Designing a nanobody against PurS

The target is PurS, a subunit of phosphoribosylformylglycinamidine synthase from Enterococcaceae: MYHVNVYVSYKESILDPQVEVITKAMNRLGFGQIEKLKLGKQFDFELAGTSIEEVEIAANQLCDQLLANINMESYRIHITEVN

The starting nanobody is: QVQLVESGGGLVQTGGSLRLSCAASGRTFSNGQMGWFRQAPGKEREFVSSIEIPDDETFYANSVKGRFTISRDNAKNTVYLQMNSLKAEDTAVYYCAASFAFYSGYFSEKTPRYWGQGTQVTVSS

The two are predicted to dock like this:
């Protein structure tokens, strides 16, 4: 059994519209000294797999096909074995 | 279907430089680690350097710090190892290695899922 954590966020070169809105609100509230705000999604799930390689392949496919828009977002996959 | 192909190895004199390249095919590296290991005759394979993707954080074995530099070209799906101030002890087969995920602990021989065939680097006096 493997635990899979996926973090998805906009690529650094692409402006996240939600971050723009939040940043403007932060400035109005007096937090204008905050820089490089980043917003992301986290997915946590478990996979029953016969090998860590199978889990790695499946997790990457899931990110490429569904969890991330690979044109706009990047992702980082962490895998931990759970006995 | 993922393949790692090394190039740039060869014979060089002590104090010289070489640049190794590792081209990945079959899948774009969107996350994970790529790096270099080496194995001298009669020794175990050892970690040399790695780079994390997409953040480009770099790591080096103590024996190569200040002399070797790892970098990547995202557009070409390629990782480079610039080796300067080469010493006789750097003589080894250099292997490119990769993983498409992060695991607890550091990048080690047991962590990489994919390996190249290796390229020989020979440093002579």

Every structure here, and every gain, loss or tie, is computed rather than measured. Residues are numbered sequentially along each chain, without an antibody numbering scheme.

The site on the target combines a helix face, from I52 to D64, with a strand, S74 to T80, and the loop residue I70. In the nanobody's CDR3, F102 pairs its backbone with target I77 and I79, while F100, A101, Y103 and R113 reach the helix. CDR1 rests on the strand through S30 and N31. In CDR2, P54 sits against target S74, and E52 and D55 form salt bridges with target R76.

The first variant changes S to D at position 104 in CDR3, and it is far superior to the start by the score. Serine only grazes target I79 and T80, whereas aspartate hydrogen-bonds to target H78. A carboxylate is a good acceptor for a histidine NH, which probably explains the gain. The edit is kept.

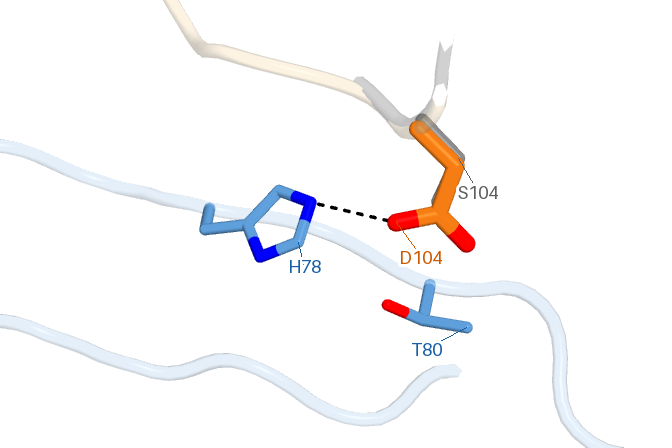
S to D at position 104 near target H78 and T80, with the old side chain gray, the new one orange and target residues blue. In every panel, a dashed line is a polar contact in that particular model; the text counts only contacts that most of the models share.

Next comes S to R at position 30 in CDR1, superior by the score to the best design so far. Serine touches and hydrogen-bonds to target Y75. Arginine gives up that bond but lies against target Y75 and I70 and forms a salt bridge with D64. Its long stem and charged tip seem to suit a hydrophobic patch beside an acid. R30 is carried forward with D104.

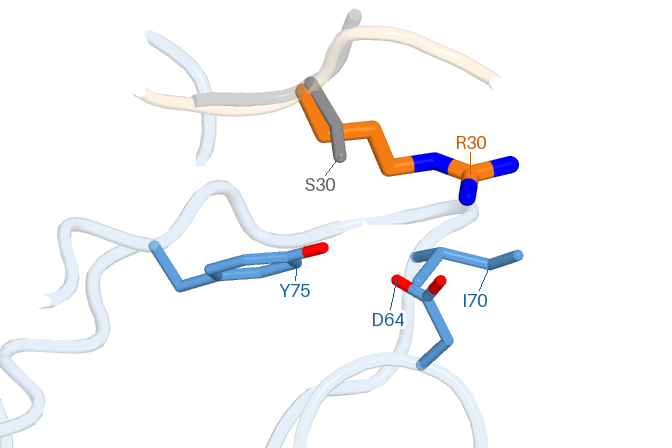
S to R at position 30, with target D64, I70 and Y75.

Changing N to T at position 31 in CDR1 and T to I at position 111 in CDR3 leaves the score about level. Asparagine hydrogen-bonds to target N60 and the I77 backbone; threonine bonds to the Y75 backbone instead, perhaps a fair exchange. Position 111 has no lasting target contact either way. Neither edit is kept.

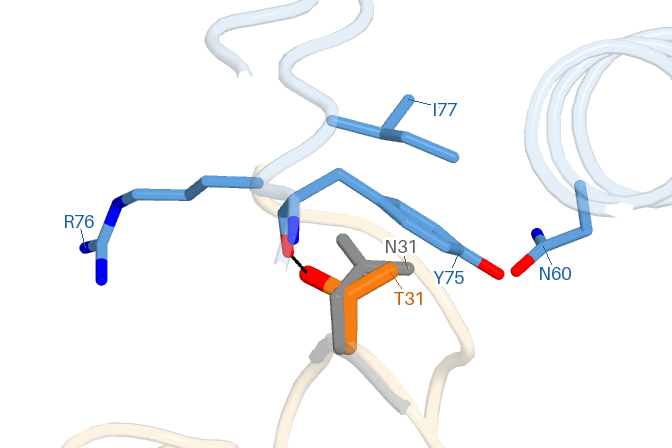
N to T at position 31, with target N60, Y75, R76 and I77.

A CDR3 variant with Y to P at position 103 and R to T at position 113 is far inferior. Tyrosine covers target I52 and I79 and hydrogen-bonds to E56, while proline only brushes I79. Binder D104 also switches from target H78 to T80. These losses apparently outweigh a new bond from T113 to target E56, though either edit may contribute.

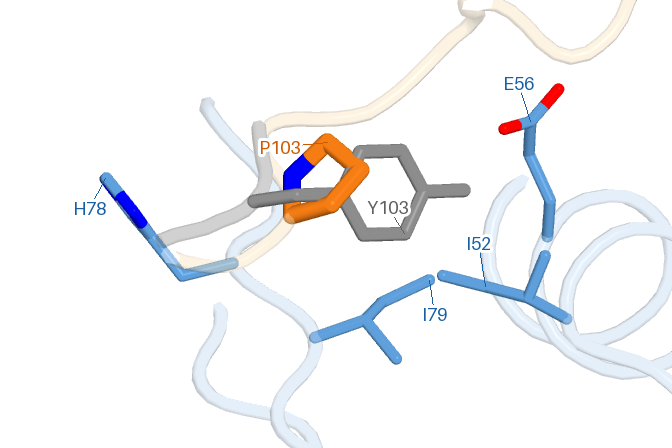
Y to P at position 103, with target I52, E56, H78 and I79.

With R to P at position 30 and S to D at position 99 in CDR3, the design is far inferior by the score. Proline retains contact with target Y75 but loses I70 and the D64 salt bridge. Aspartate puts a negative charge near target E56, which serine merely skims. Lost attraction and new repulsion are both plausible causes.

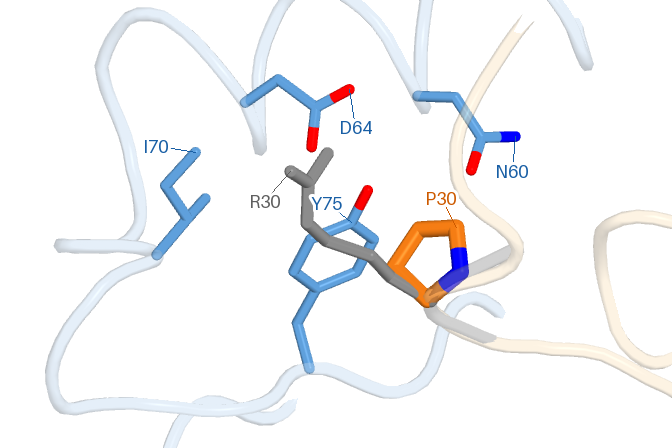
R to P at position 30, with target N60, D64, I70 and Y75.

The single edit Y to N at position 103 proves far inferior. Asparagine hardly reaches target H78 and I79, giving up tyrosine's packing on I52 and I79 and its bond to E56. A small polar group seems a poor cover for these isoleucines.

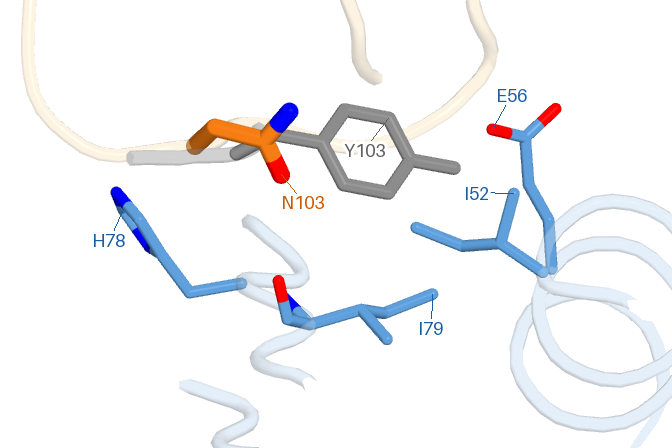
Y to N at position 103, with target I52, E56, H78 and I79.

Combining R to Q at position 30 with P to G at position 54 gives a far inferior score. Neutral glutamine loses target D64 and I70 and only grazes Y75. Glycine, lacking a side chain, loses proline's contact with target S74. The cost cannot be divided between them.

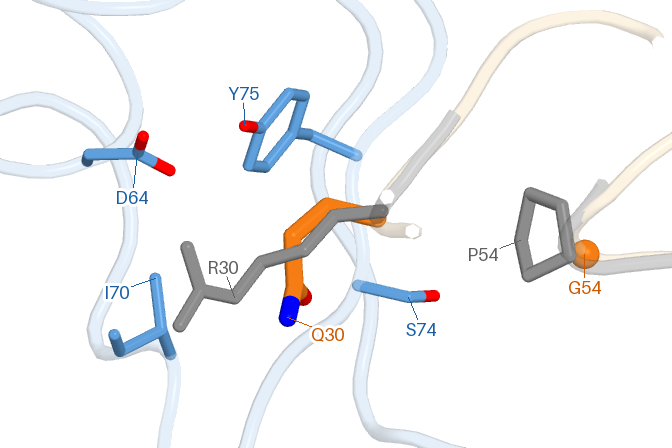
R to Q at position 30 and P to G at position 54, with target D64, I70, S74 and Y75.

The variant with D to S at position 104 and K to E at position 110 in CDR3 is inferior. The hydrogen bond to target H78 fades to a glancing contact. Neither residue at 110 holds the target steadily, so the reversion is the likelier cause.

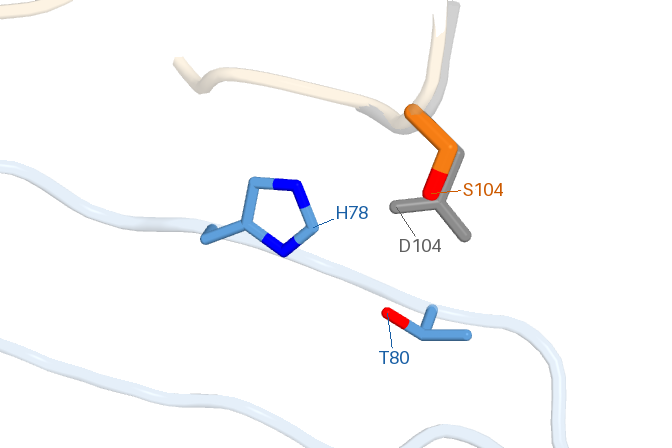
D to S at position 104, with target H78 and T80.

Together, E to Q at binder position 52 and F to D at position 102 are far inferior by the score. Q52 hydrogen-bonds to target R76, which glutamate only brushes in this comparison. D102 adds a salt bridge to the same arginine and preserves the backbone pairing. However, phenylalanine's packing against target R76 and I77 disappears, suggesting that new polar contacts do not make up for the ring.

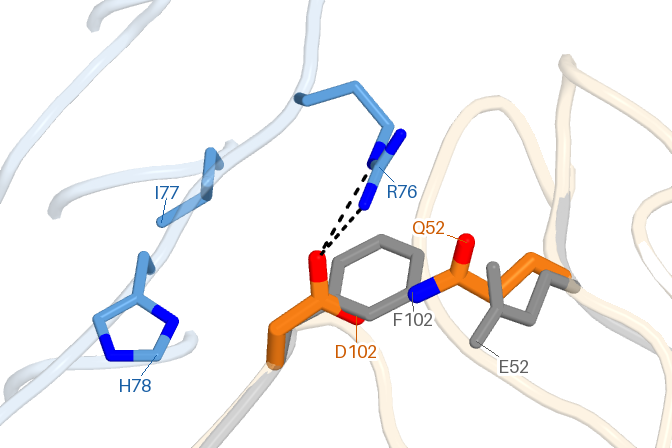
F to D at position 102 and E to Q at position 52, with target R76, I77 and H78.

Changing P to I at position 54 and F to H at position 100 yields a far inferior variant. Beforehand, proline rests on target S74 and phenylalanine on E56. Afterward, the nanobody cannot be placed reliably, so contacts offer no explanation.

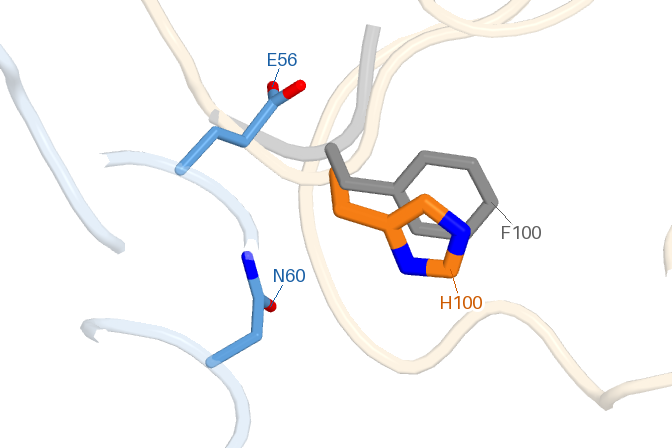
F to H at position 100, with target E56 and N60.

The pair N to W at position 31 and F to Y at position 102 is far inferior by the score. Both original residues lie against the target strand and hydrogen-bond to its backbone. Larger side chains might crowd it, but the modelled complex is too uncertain to tell.

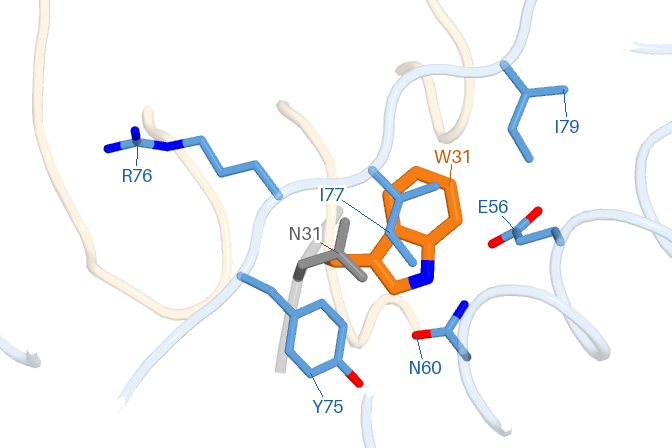
N to W at position 31, with target E56, N60, Y75, R76, I77 and I79.

On its own, D to A at position 104 is inferior. Alanine's methyl group cannot hydrogen-bond to target H78 and finds no other stable contact, supporting the inference that this bond matters.

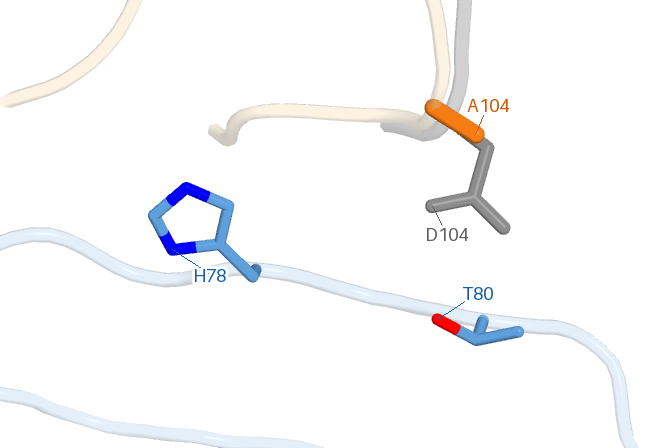
D to A at position 104, with target H78 and T80.

Taken alone, F to H at position 100 is inferior by the score. The backbone bonds to target E56 and N60 survive, histidine lies against both residues, and binder R27 gains contacts with target N60, D64 and Y75. The contacts do not explain the decline.

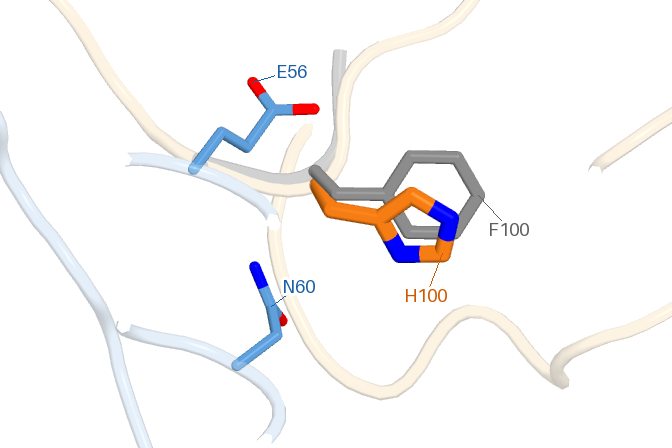
F to H at position 100, with target E56 and N60.

The edit Y to H at position 103 gives an inferior score. Like tyrosine, histidine packs against target I52 and I79 and hydrogen-bonds to E56. The partners are unchanged, though a smaller, more polar ring may cover the isoleucines less well.

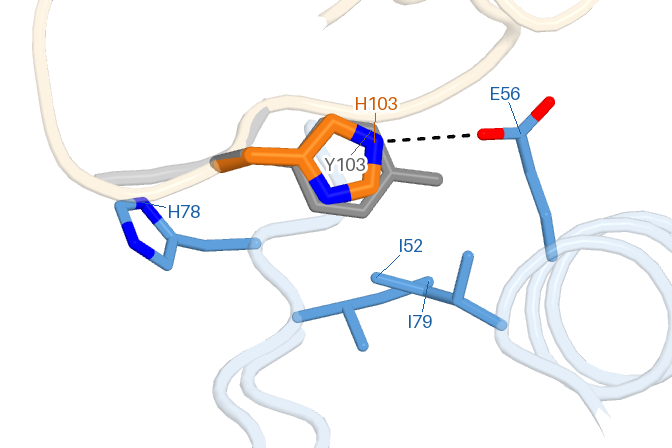
Y to H at position 103, with target I52, E56, H78 and I79.

A variant carrying R to F at position 27 in CDR1 and P to N at position 54 is inferior. Phenylalanine settles on target N60, where arginine only skims the helix. Asparagine trades proline's contact with target S74 for a bond to the Y75 backbone. The cost may lie nearby, since binder N31 loses its bond to target N60 and binder D55 its salt bridge with target R76.

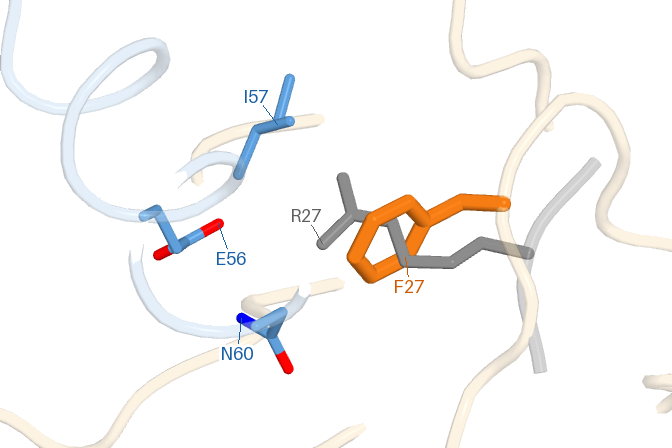
R to F at position 27, with target E56, I57 and N60.

With R to Y at position 30, the design is inferior by the score. Tyrosine still touches target D64, I70 and Y75 but cannot form the salt bridge, which suggests that charge matters here beyond bulk.

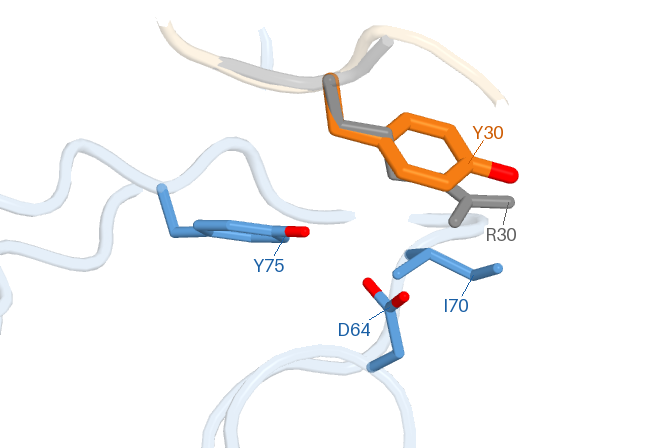
R to Y at position 30, with target D64, I70 and Y75.

Changing S to V at position 99 and Y to P at position 106, both in CDR3, gives a variant superior to the best design so far. Position 99 still only grazes target E56, and 106 has no lasting target contact before or after. Binder R113, however, gains packing against target E53 and a salt bridge with E56. Valine and proline restrict backbone motion and may help shape the loop, but neither can be credited alone. Both are kept.

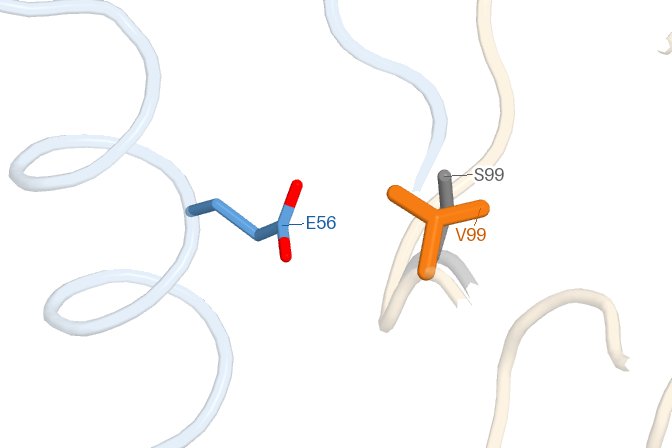
S to V at position 99, with target E56.

The best design overall carries R30, V99, D104 and P106. It is far superior to the start by the score, and its interface is predicted with confidence. Its sequence is: QVQLVESGGGLVQTGGSLRLSCAASGRTFRNGQMGWFRQAPGKEREFVSSIEIPDDETFYANSVKGRFTISRDNAKNTVYLQMNSLKAEDTAVYYCAAVFAFYDGPFSEKTPRYWGQGTQVTVSS

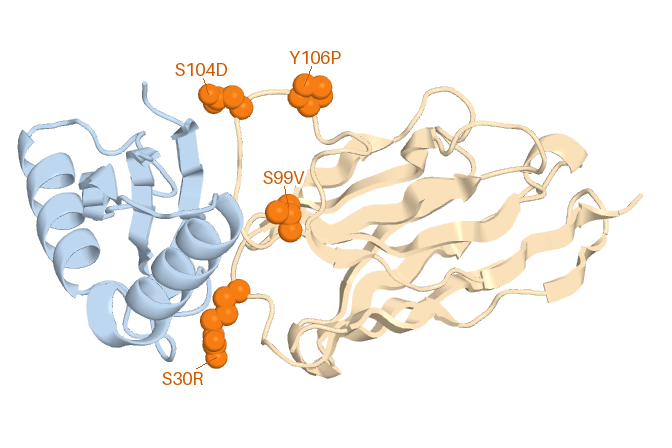
The final complex, with the target pale blue, the binder pale orange and side chains that differ from the start as orange spheres.

Against this target, the predictions favor a CDR3 that pairs its backbone with target I77 and I79 and presents large aromatic side chains: F100 against the helix, F102 along the strand, and Y103 across target I52 and I79 with a hydrogen bond to E56. Around that core, they favor arginine at 30 for target D64 and aspartate at 104 for target H78, while retaining binder N31, P54 and the CDR2 acids facing target R76. Valine at 99 and proline at 106 are favored as a pair, probably for indirect reasons. The predictions argue against smaller or more polar replacements for the aromatics and against removing the charge at 30 or 104. Less certainly, since the evidence comes from paired edits, they disfavor an acid at 99 beside target E56, a bulky residue at 31 and the loss of proline at 54.